# Editing a minibinder against a DUF1367 family protein

The target, a DUF1367 family protein from Pseudomonadota: MDIMLVKTPGGALAPVDAEAREMVDKLKLGQGIQASVRRARNVRFHRKGMALFRLAYDVWEPLTPLEYKGLPVAKDFERFRKDMTILAGFYKAVYNARGEVRLEAESLRFSSMSEERFEEVFNAVLNVVWSRVLKAAGYASVEDVEEVIEELLRFDQ

The starting 64-residue minibinder: MDLRELARELLKAYRSGKSPSEIFKSYDVDTKTRYSIVAVFARSKSSSDEEIIEAIYEVLKAYE

A model of the two together, with the target as the first chain:
Amino acid sequence: MDIMLVKTPGGALAPVDAEAREMVDKLKLGQGIQASVRRARNVRFHRKGMALFRLAYDVWEPLTPLEYKGLPVAKDFERFRKDMTILAGFYKAVYNARGEVRLEAESLRFSSMSEERFEEVFNAVLNVVWSRVLKAAGYASVEDVEEVIEELLRFDQ
Amino acid sequence: MDLRELARELLKAYRSGKSPSEIFKSYDVDTKTRYSIVAVFARSKSSSDEEIIEAIYEVLKAYE
């Protein structure tokens, strides 16, 4: 599971956004962890891309059902993010165990993208989450969504 | 609780550059309402404080 960290003036690594803070908060005090660390070219791209997915997910209300074959059904952020990624056109085709073709979402590593690639990918995802979720939630345009994202990034400092 | 006073607290935090997250948590503001209030801030850059407070109040009242 990948989270984004930033080096603070004191030299410690700290979470950069709410997603990273939630993951860290699940750790017990004093719990050892093993991590693989890689430098990110652009932490802001990561924050912006994930804020878009989080906004859309948080206001998304699946219509039905609340149960499936006796199991309660809940929405899931990682599943939602992957589904929106597929709908935006970023996927590969794989076989499942039954030999059926299924689409698997590409891994969107926003922080590793060039500015040009980030703009392309971000706008594609933005159009999909707007049309599928945010328009019905009262966002009149993709520009309105982008303005809210910018305010959310300011708050998540 | 007084929804207008809550709206004033939210605007005060926004003006001071502070996150309204603690205020949202303290008053148990639901997630959809939080995003609606953020949208008020995003689109009200040229509005007076009174206009912003009234807009936040209407959002809070609609979800009461």
């Amino acid at each position: 599971m990948d989270i984004m960290l930033v080096k603070t003036p004191g030299g410690a690594l700290a979470p950069v956004d709410a997603e990273a803070r939630e993951m860290v908060d699940k750790l017990k005090l004093g719990q050892g962890i093993q991590a693989s660390v890689r430098r990110a070219r652009n932490v802001r791209f990561h924050r912006k891309g994930m804020a878009l997915f989080r906004l859309a997910y948080d206001v998304w209300e699946p219509l039905t059902p609340l149960e499936y074959k006796g199991l309660p059904v809940a929405k899931d952020f990682e599943r939602f993010r992957k589904d929106m990624t597929i709908l935006a056109g970023f996927y590969k085709a794989v076989y499942n165990a039954r030999g059926e073709v299924r689409l698997e979402a590409e891994s969107l590593r926003f922080s590793s993208m060039s500015e040009e690639r980030f703009e392309e990918v971000f706008n594609a995802v933005l159009n999909v989450v707007w049309s599928r979720v945010l328009k019905a939630a009262g966002y009149a345009s993709v520009e309105d969504v982008e303005e809210v994202i910018e305010e959310l990034l300011r708050f998540d400092q | 609780m007084d929804l207008r006073e809550l709206a004033r607290e939210l605007l005060k935090a926004y003006r001071s550059g502070k996150s309204p997250s603690e205020i949202f948590k303290s008053y148990d503001v639901d997630t959809k309402t939080r995003y609606s209030i953020v949208a008020v801030f995003a689109r009200s850059k040229s509005s007076s404080d009174e206009e912003i407070i009234e807009a936040i109040y209407e959002v809070l009242k609609a979800y009461e």

The binder lay against a helical surface of the target, where hydrophobic Leu55, Val59, Val148, Leu152 and Phe155 sat among acidic Asp58, Glu147 and Glu151 and basic Arg154. Its third helix supplied most of the contacts.

All structures and binding changes here were computed, not measured. Each variant was built from, and compared with, the best design so far, called the incumbent. Edited positions always belong to the binder.

## Y14H + K45Y

Tyr14, in the first helix, hydrogen-bonded to the target's Glu151 and packed on Phe155, while loop residue Lys45 formed a salt bridge with Glu151. The variant was predicted to be deleterious. It had no reliable pose, but disturbing both partners of Glu151 may have been costly.

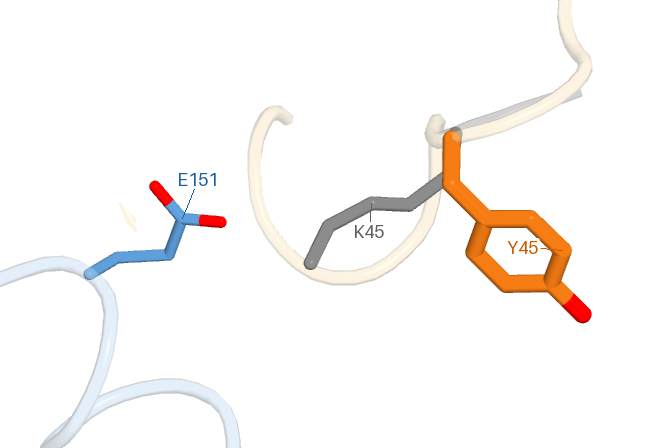
K45Y laid onto the earlier pose near Glu151, with the old side chain gray, the new one orange and target residues blue. Throughout, dashed lines are the polar contacts of just the one model drawn; the description keeps to bonds found in a majority of the models.

## Y35L + A39G + S47G

In the third helix, Tyr35 packed against the target's Leu55, Asp58, Val59 and Leu152 and hydrogen-bonded to Asp58. Ala39 grazed Val148, and loop residue Ser47 had no steady partner. These edits were predicted to be deleterious, and the binder could not be placed confidently. Leucine cannot supply tyrosine's hydrogen bond, and glycine may have loosened the helix.

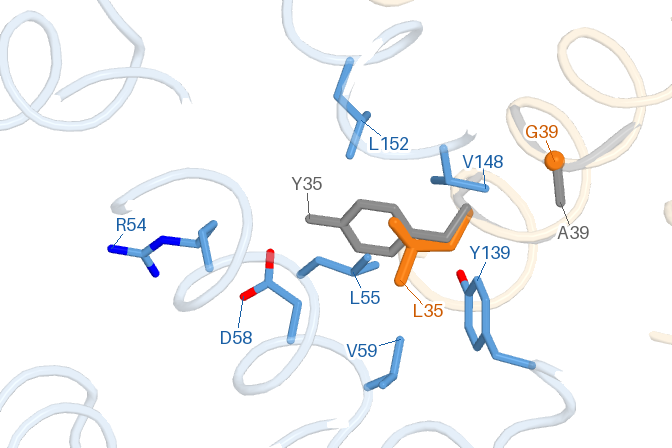
Y35L + A39G laid onto the earlier pose, near target Leu55, Asp58, Val148 and Leu152.

## Y14R + S21K

Tyr14 touched the target's Glu151 and Phe155, whereas Ser21, in the second helix, made no lasting contact. This pair was predicted to be beneficial and became the incumbent. Arg14 formed a salt bridge with Glu151, despite the target's nearby Arg154, and Lys21 formed one with Asp156. The binder's Phe41 now packed on Glu151, while Lys45 lost its bridge there. Long cationic side chains probably suited this acidic stretch, though neither edit was tested alone.

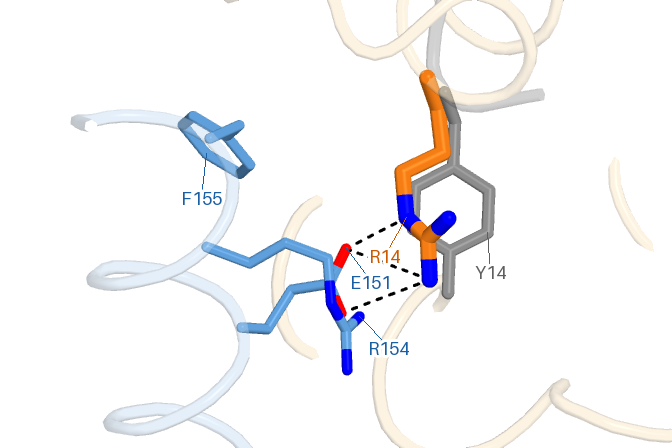
Y14R beside target Glu151, Arg154 and Phe155.

## P20G + F41K

Pro20, in the second helix, rested on the target's Phe155, and Phe41, in the third, on Glu151. Replacing both was predicted to be strongly deleterious. No dependable pose emerged. Lysine might seem a natural partner for glutamate, but the loss of two packing rings may have mattered more.

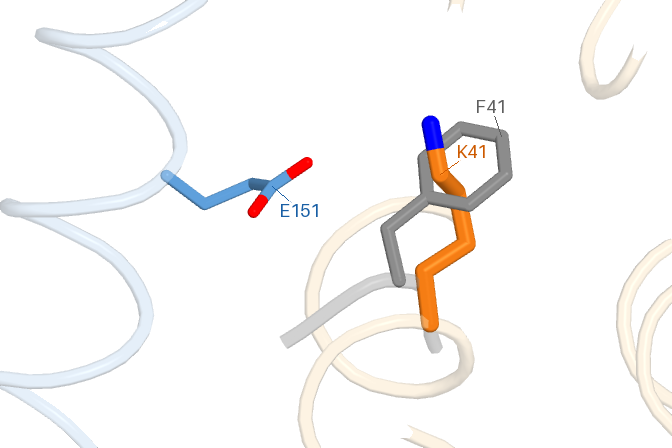
F41K laid onto the earlier pose beside target Glu151.

## K21Q + V38I + F41R

Lys21 paired with the target's Asp156, third-helix Val38 packed on Glu151, Leu152 and Phe155, and Phe41 lay against Glu151. The combination was predicted to be highly deleterious, with an uncertain pose. Possible causes included the lost charge at 21, crowding at 38 and the missing ring at 41.

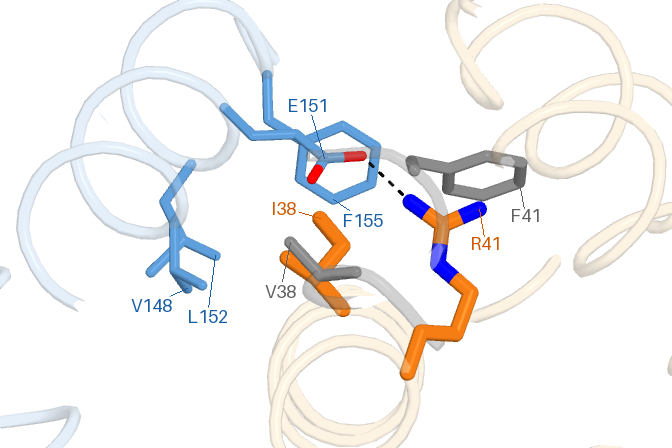
V38I + F41R near target Val148, Glu151, Leu152 and Phe155.

## Y35H + F41D + R43K

Along the third helix, Tyr35 bonded to the target's Asp58, Phe41 packed on Glu151, and Arg43 brushed Gly138 and Asp144. The result was predicted to be severely deleterious. The binder's placement was unresolved, but aspartate could have repelled Glu151, and histidine may have been too short to replace tyrosine.

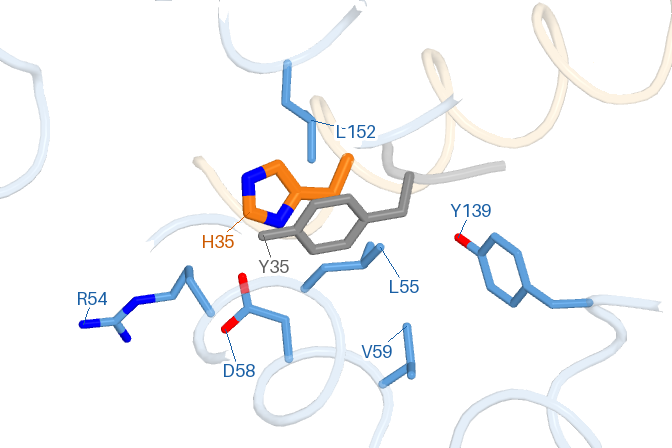
Y35H among target Leu55, Asp58, Val59 and Leu152.

## S19Q + A39P + A42V

Loop residue Ser19 lightly touched the target's Phe155, Ala39 skimmed Val148, and third-helix Ala42 packed on Glu147 and Val148. Together the edits were predicted to be deleterious. No trustworthy contacts could be assigned. Proline may have kinked the helix, and valine may have been too bulky for alanine's place.

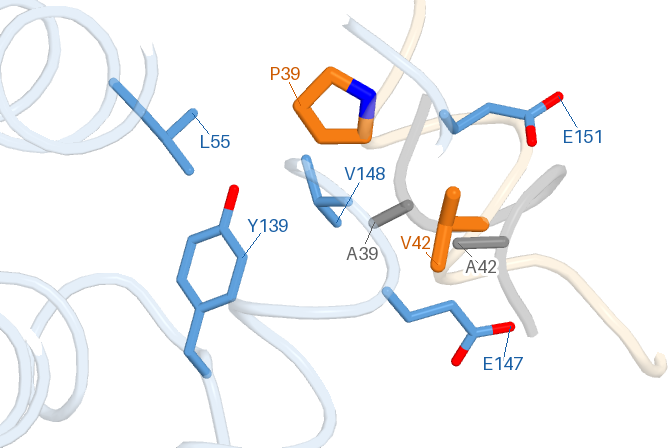
A39P + A42V near target Glu147, Val148 and Glu151.

## K21R + K32E

Lys21 bridged to the target's Asp156, and Lys32, early in the third helix, just reached Glu61. This variant was predicted to be strongly deleterious and had no settled pose. Arginine preserved the charge at 21, so repulsion between the new Glu32 and the acidic target was the more obvious suspect.

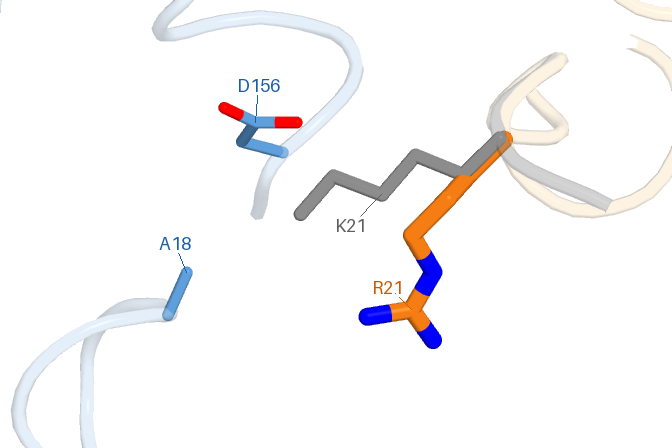
K21R laid onto the earlier pose, with target Ala18 and Asp156.

## Y35I + V38L

Tyr35 and Val38 both packed on the target's Leu152, with Tyr35 also bonding to Asp58 and Val38 reaching Glu151 and Phe155. The swaps were predicted to be very deleterious, leaving the pose in doubt. Hydrophobicity alone seemed insufficient: isoleucine lacks the ring and hydroxyl, and leucine adds bulk.

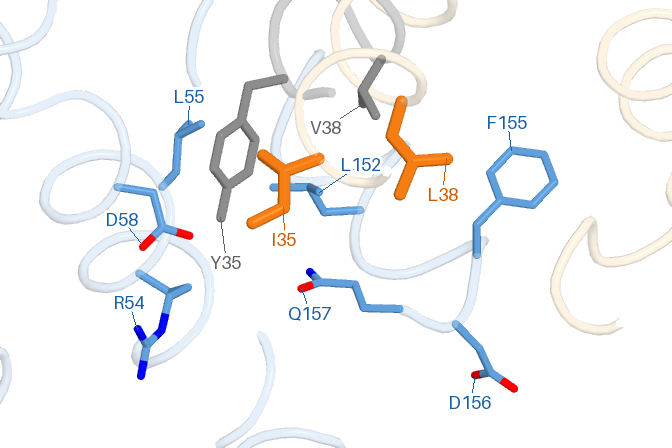
Y35I + V38L near target Leu55, Asp58, Leu152 and Phe155.

## R34I + V38A

Arg34, in the third helix, had no steady target contact, while Val38 pressed on Glu151, Leu152 and Phe155. The pair was predicted to be strongly beneficial and was carried forward. Ile34 packed on Phe155, and Ala38 retained Leu152 and Phe155. Elsewhere, the binder's Ser19 hydrogen-bonded to the Phe155 backbone, Lys21 packed on Asp156, and Lys32 formed a salt bridge with Glu61. Alanine plausibly let the helix settle while isoleucine added a hydrophobic wall beside Phe155, but their contributions could not be separated.

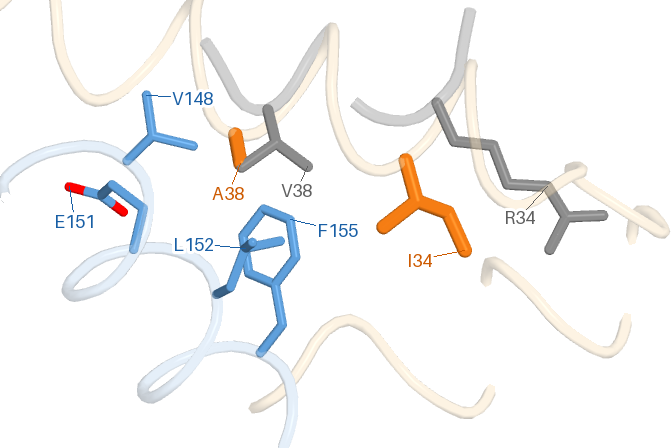
R34I + V38A beside target Val148, Glu151, Leu152 and Phe155.

## T31Y + A38G

Thr31, in the third helix, packed on the target's Asp58, and Ala38 on Leu152 and Phe155. These changes were predicted to be sharply deleterious, and no credible pose was found. Glycine removes a packing methyl group and tends to destabilize helices, while tyrosine may have crowded Asp58.

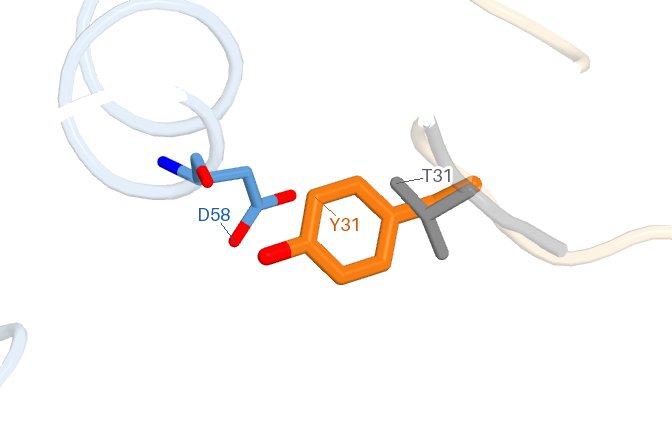
T31Y laid onto the earlier pose beside target Asp58.

## P20S + T31Q + S47A

Pro20 lay on the target's Phe155, Thr31 lay on Asp58, and Ser47 had no regular partner. The trio was predicted to be beneficial and replaced the incumbent. Ser20 still packed on Phe155 and added a hydrogen bond between their backbones. Gln31 only grazed Asp58, and Ala47 made no steady contact. Freeing a backbone NH, which proline lacks, may explain the gain. Glycine also has that NH, but it offers no side chain for packing and had been tried only alongside F41K.

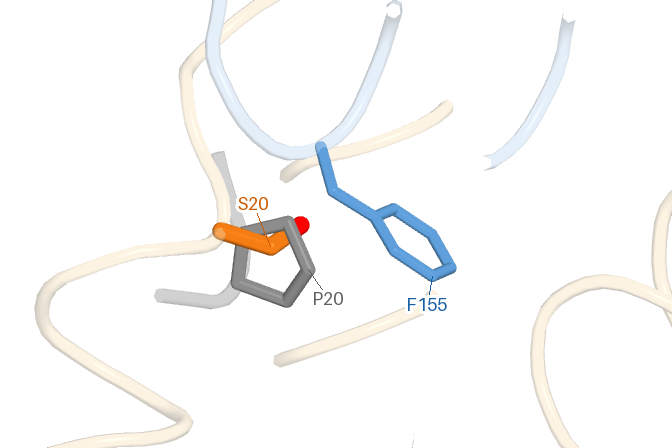
P20S beside target Phe155.

## F24V + Y35R

Phe24, in the second helix, packed on the target's Phe155, and Tyr35 contacted Leu55, Asp58 and Leu152. The variant was predicted to be strongly deleterious. Val24 still touched Phe155, while Arg35 formed a salt bridge with Asp58 and packed on Arg54 and Leu152, but no longer on Leu55. The binder gained packing on Val148, Glu151 and Tyr139, yet lost Ser20's backbone bond and a salt bridge that Arg43 had by then made with Asp144. The new contacts apparently could not repay these losses and the removal of two aromatic rings.

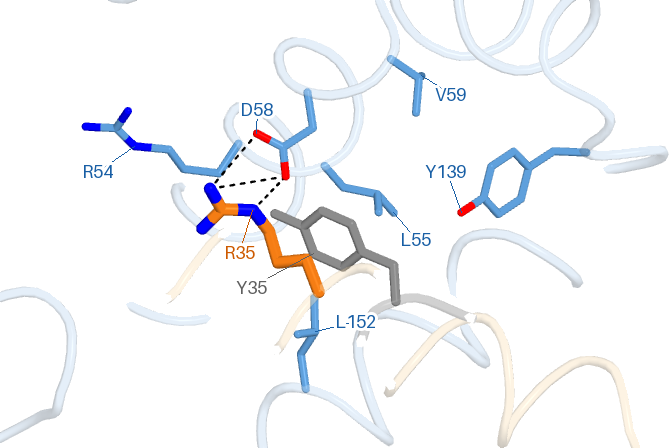
Y35R among target Arg54, Leu55, Asp58 and Leu152.

## R14M + F24A + Y35F

Arg14 paired with the target's Glu151, Phe24 packed on Phe155, and Tyr35 hydrogen-bonded to Asp58. Changing all three was predicted to be highly deleterious. The pose was unreliable, and the loss of a charge, a ring or a hydroxyl could each have contributed.

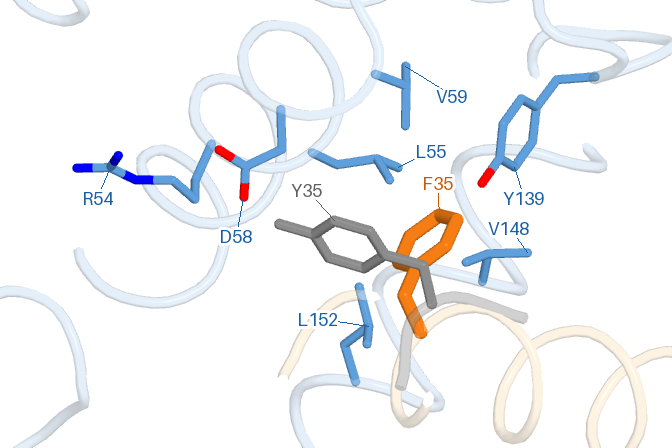
Y35F laid onto the earlier pose, near target Leu55, Asp58 and Leu152.

## Y35F + I37Q

Tyr35 bonded to the target's Asp58, while third-helix Ile37 made only glancing contact with Phe155. This pair was predicted to be severely deleterious, with no clear placement. The missing hydroxyl may have mattered, although polar glutamine could also have disturbed the binder's own packing.

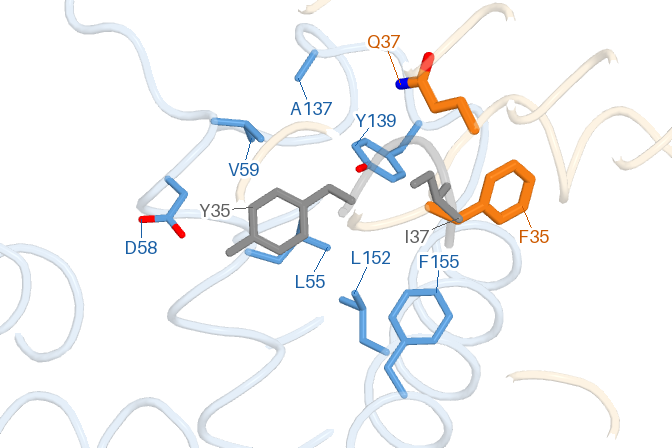
Y35F + I37Q laid onto the earlier pose, near target Leu55, Asp58, Leu152 and Phe155.

## G17Y + A38R + R43Q

Loop residue Gly17 brushed the target's Gln157, Ala38 sat against Leu152 and Phe155, and Arg43 bridged to Asp144. The edits were predicted to be very deleterious and yielded no convincing pose. Arginine was probably too large and polar for position 38, and glutamine could not keep the salt bridge.

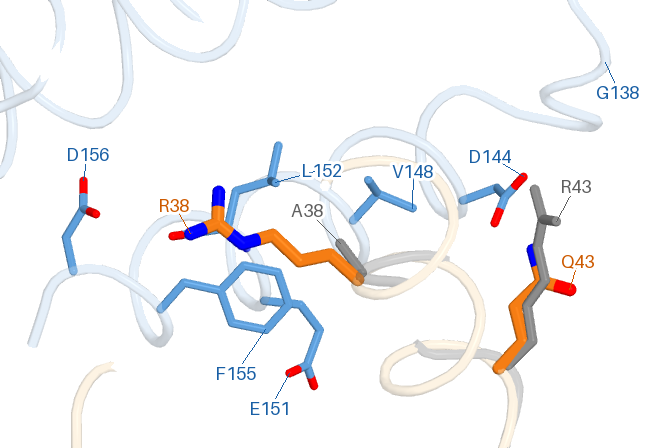
A38R + R43Q laid onto the earlier pose, near target Asp144, Leu152 and Phe155.

## K32L + A39I + R43P

Lys32 and Arg43 formed salt bridges with the target's Glu61 and Asp144, respectively, and Ala39 skimmed Val148. The combination was predicted to be strongly deleterious. Its pose was uncertain, but removing both charges and putting proline in the helix offered likely explanations.

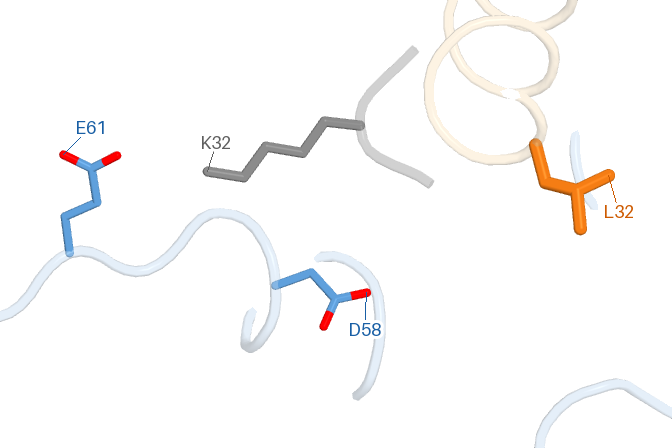
K32L laid onto the earlier pose beside target Asp58 and Glu61.

## I37Y + R43K

Ile37 lay at the edge of the target's Phe155, and Arg43 paired with Asp144. This variant was predicted to be sharply deleterious. Tyr37 packed on Phe155, but Lys43 found no steady partner. The binder's Lys21 gained packing on Phe155 and Tyr35 on Val59, while Ser20, Ala38 and Phe41 lost their backbone bond or packing with Phe155, the bond being Ser20's. Tyrosine may have displaced these neighbors, and lysine seemed a poor substitute for arginine's longer reach.

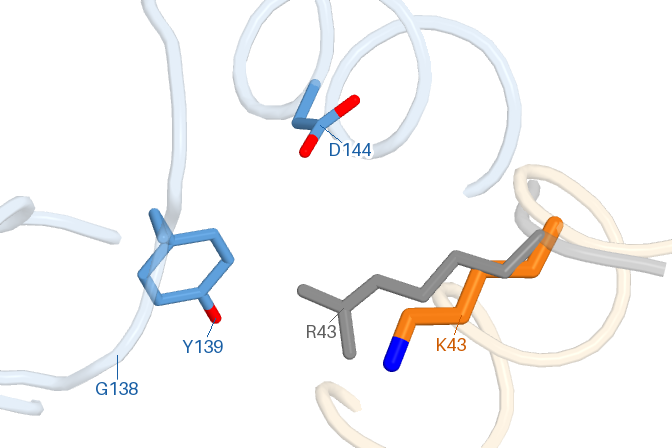
R43K near target Gly138, Tyr139 and Asp144.

## Y14R + P20S + S21K + T31Q + R34I + V38A + S47A

The best design overall carried these edits: MDLRELARELLKARRSGKSSKEIFKSYDVDQKTIYSIAAVFARSKSASDEEIIEAIYEVLKAYE

It was predicted to bind far better than the start, with a confidently modelled interface.

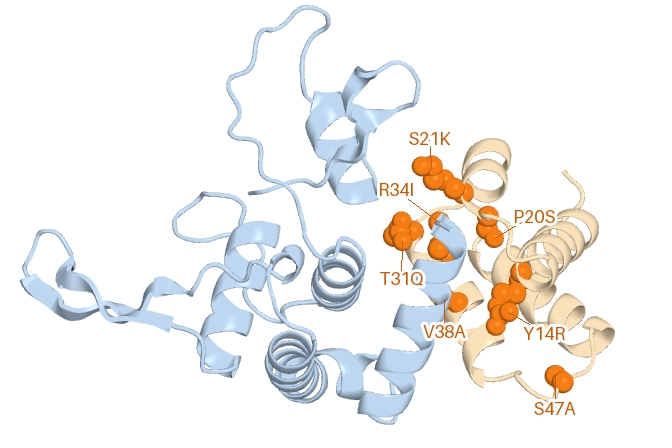
The final complex, with the target pale blue, the binder pale orange and the side chains that differ from the start as orange spheres.

The predictions favored enclosing the target's Phe155 with the binder's Phe24, Ile34, Ala38 and Phe41, while Ser19, Ser20 and Lys21 hydrogen-bonded to its backbone. They favored alanine at 38 and at 42, where the helix approached Leu152 and Val148. They also favored tyrosine at 35, whose ring packed on Leu55 and Leu152 while it hydrogen-bonded to Asp58. Around this core, positive binder residues met target acids: Arg14 with Glu151, Lys32 with Glu61, Arg43 with Asp144 and Lys45 with Glu147.

The predictions argued against replacing the aromatics at 24, 35 and 41, enlarging 38, placing acids opposite the target's acids, or putting glycine or proline in the third helix. Because every variant combined edits, these preferences remain inferences about individual positions.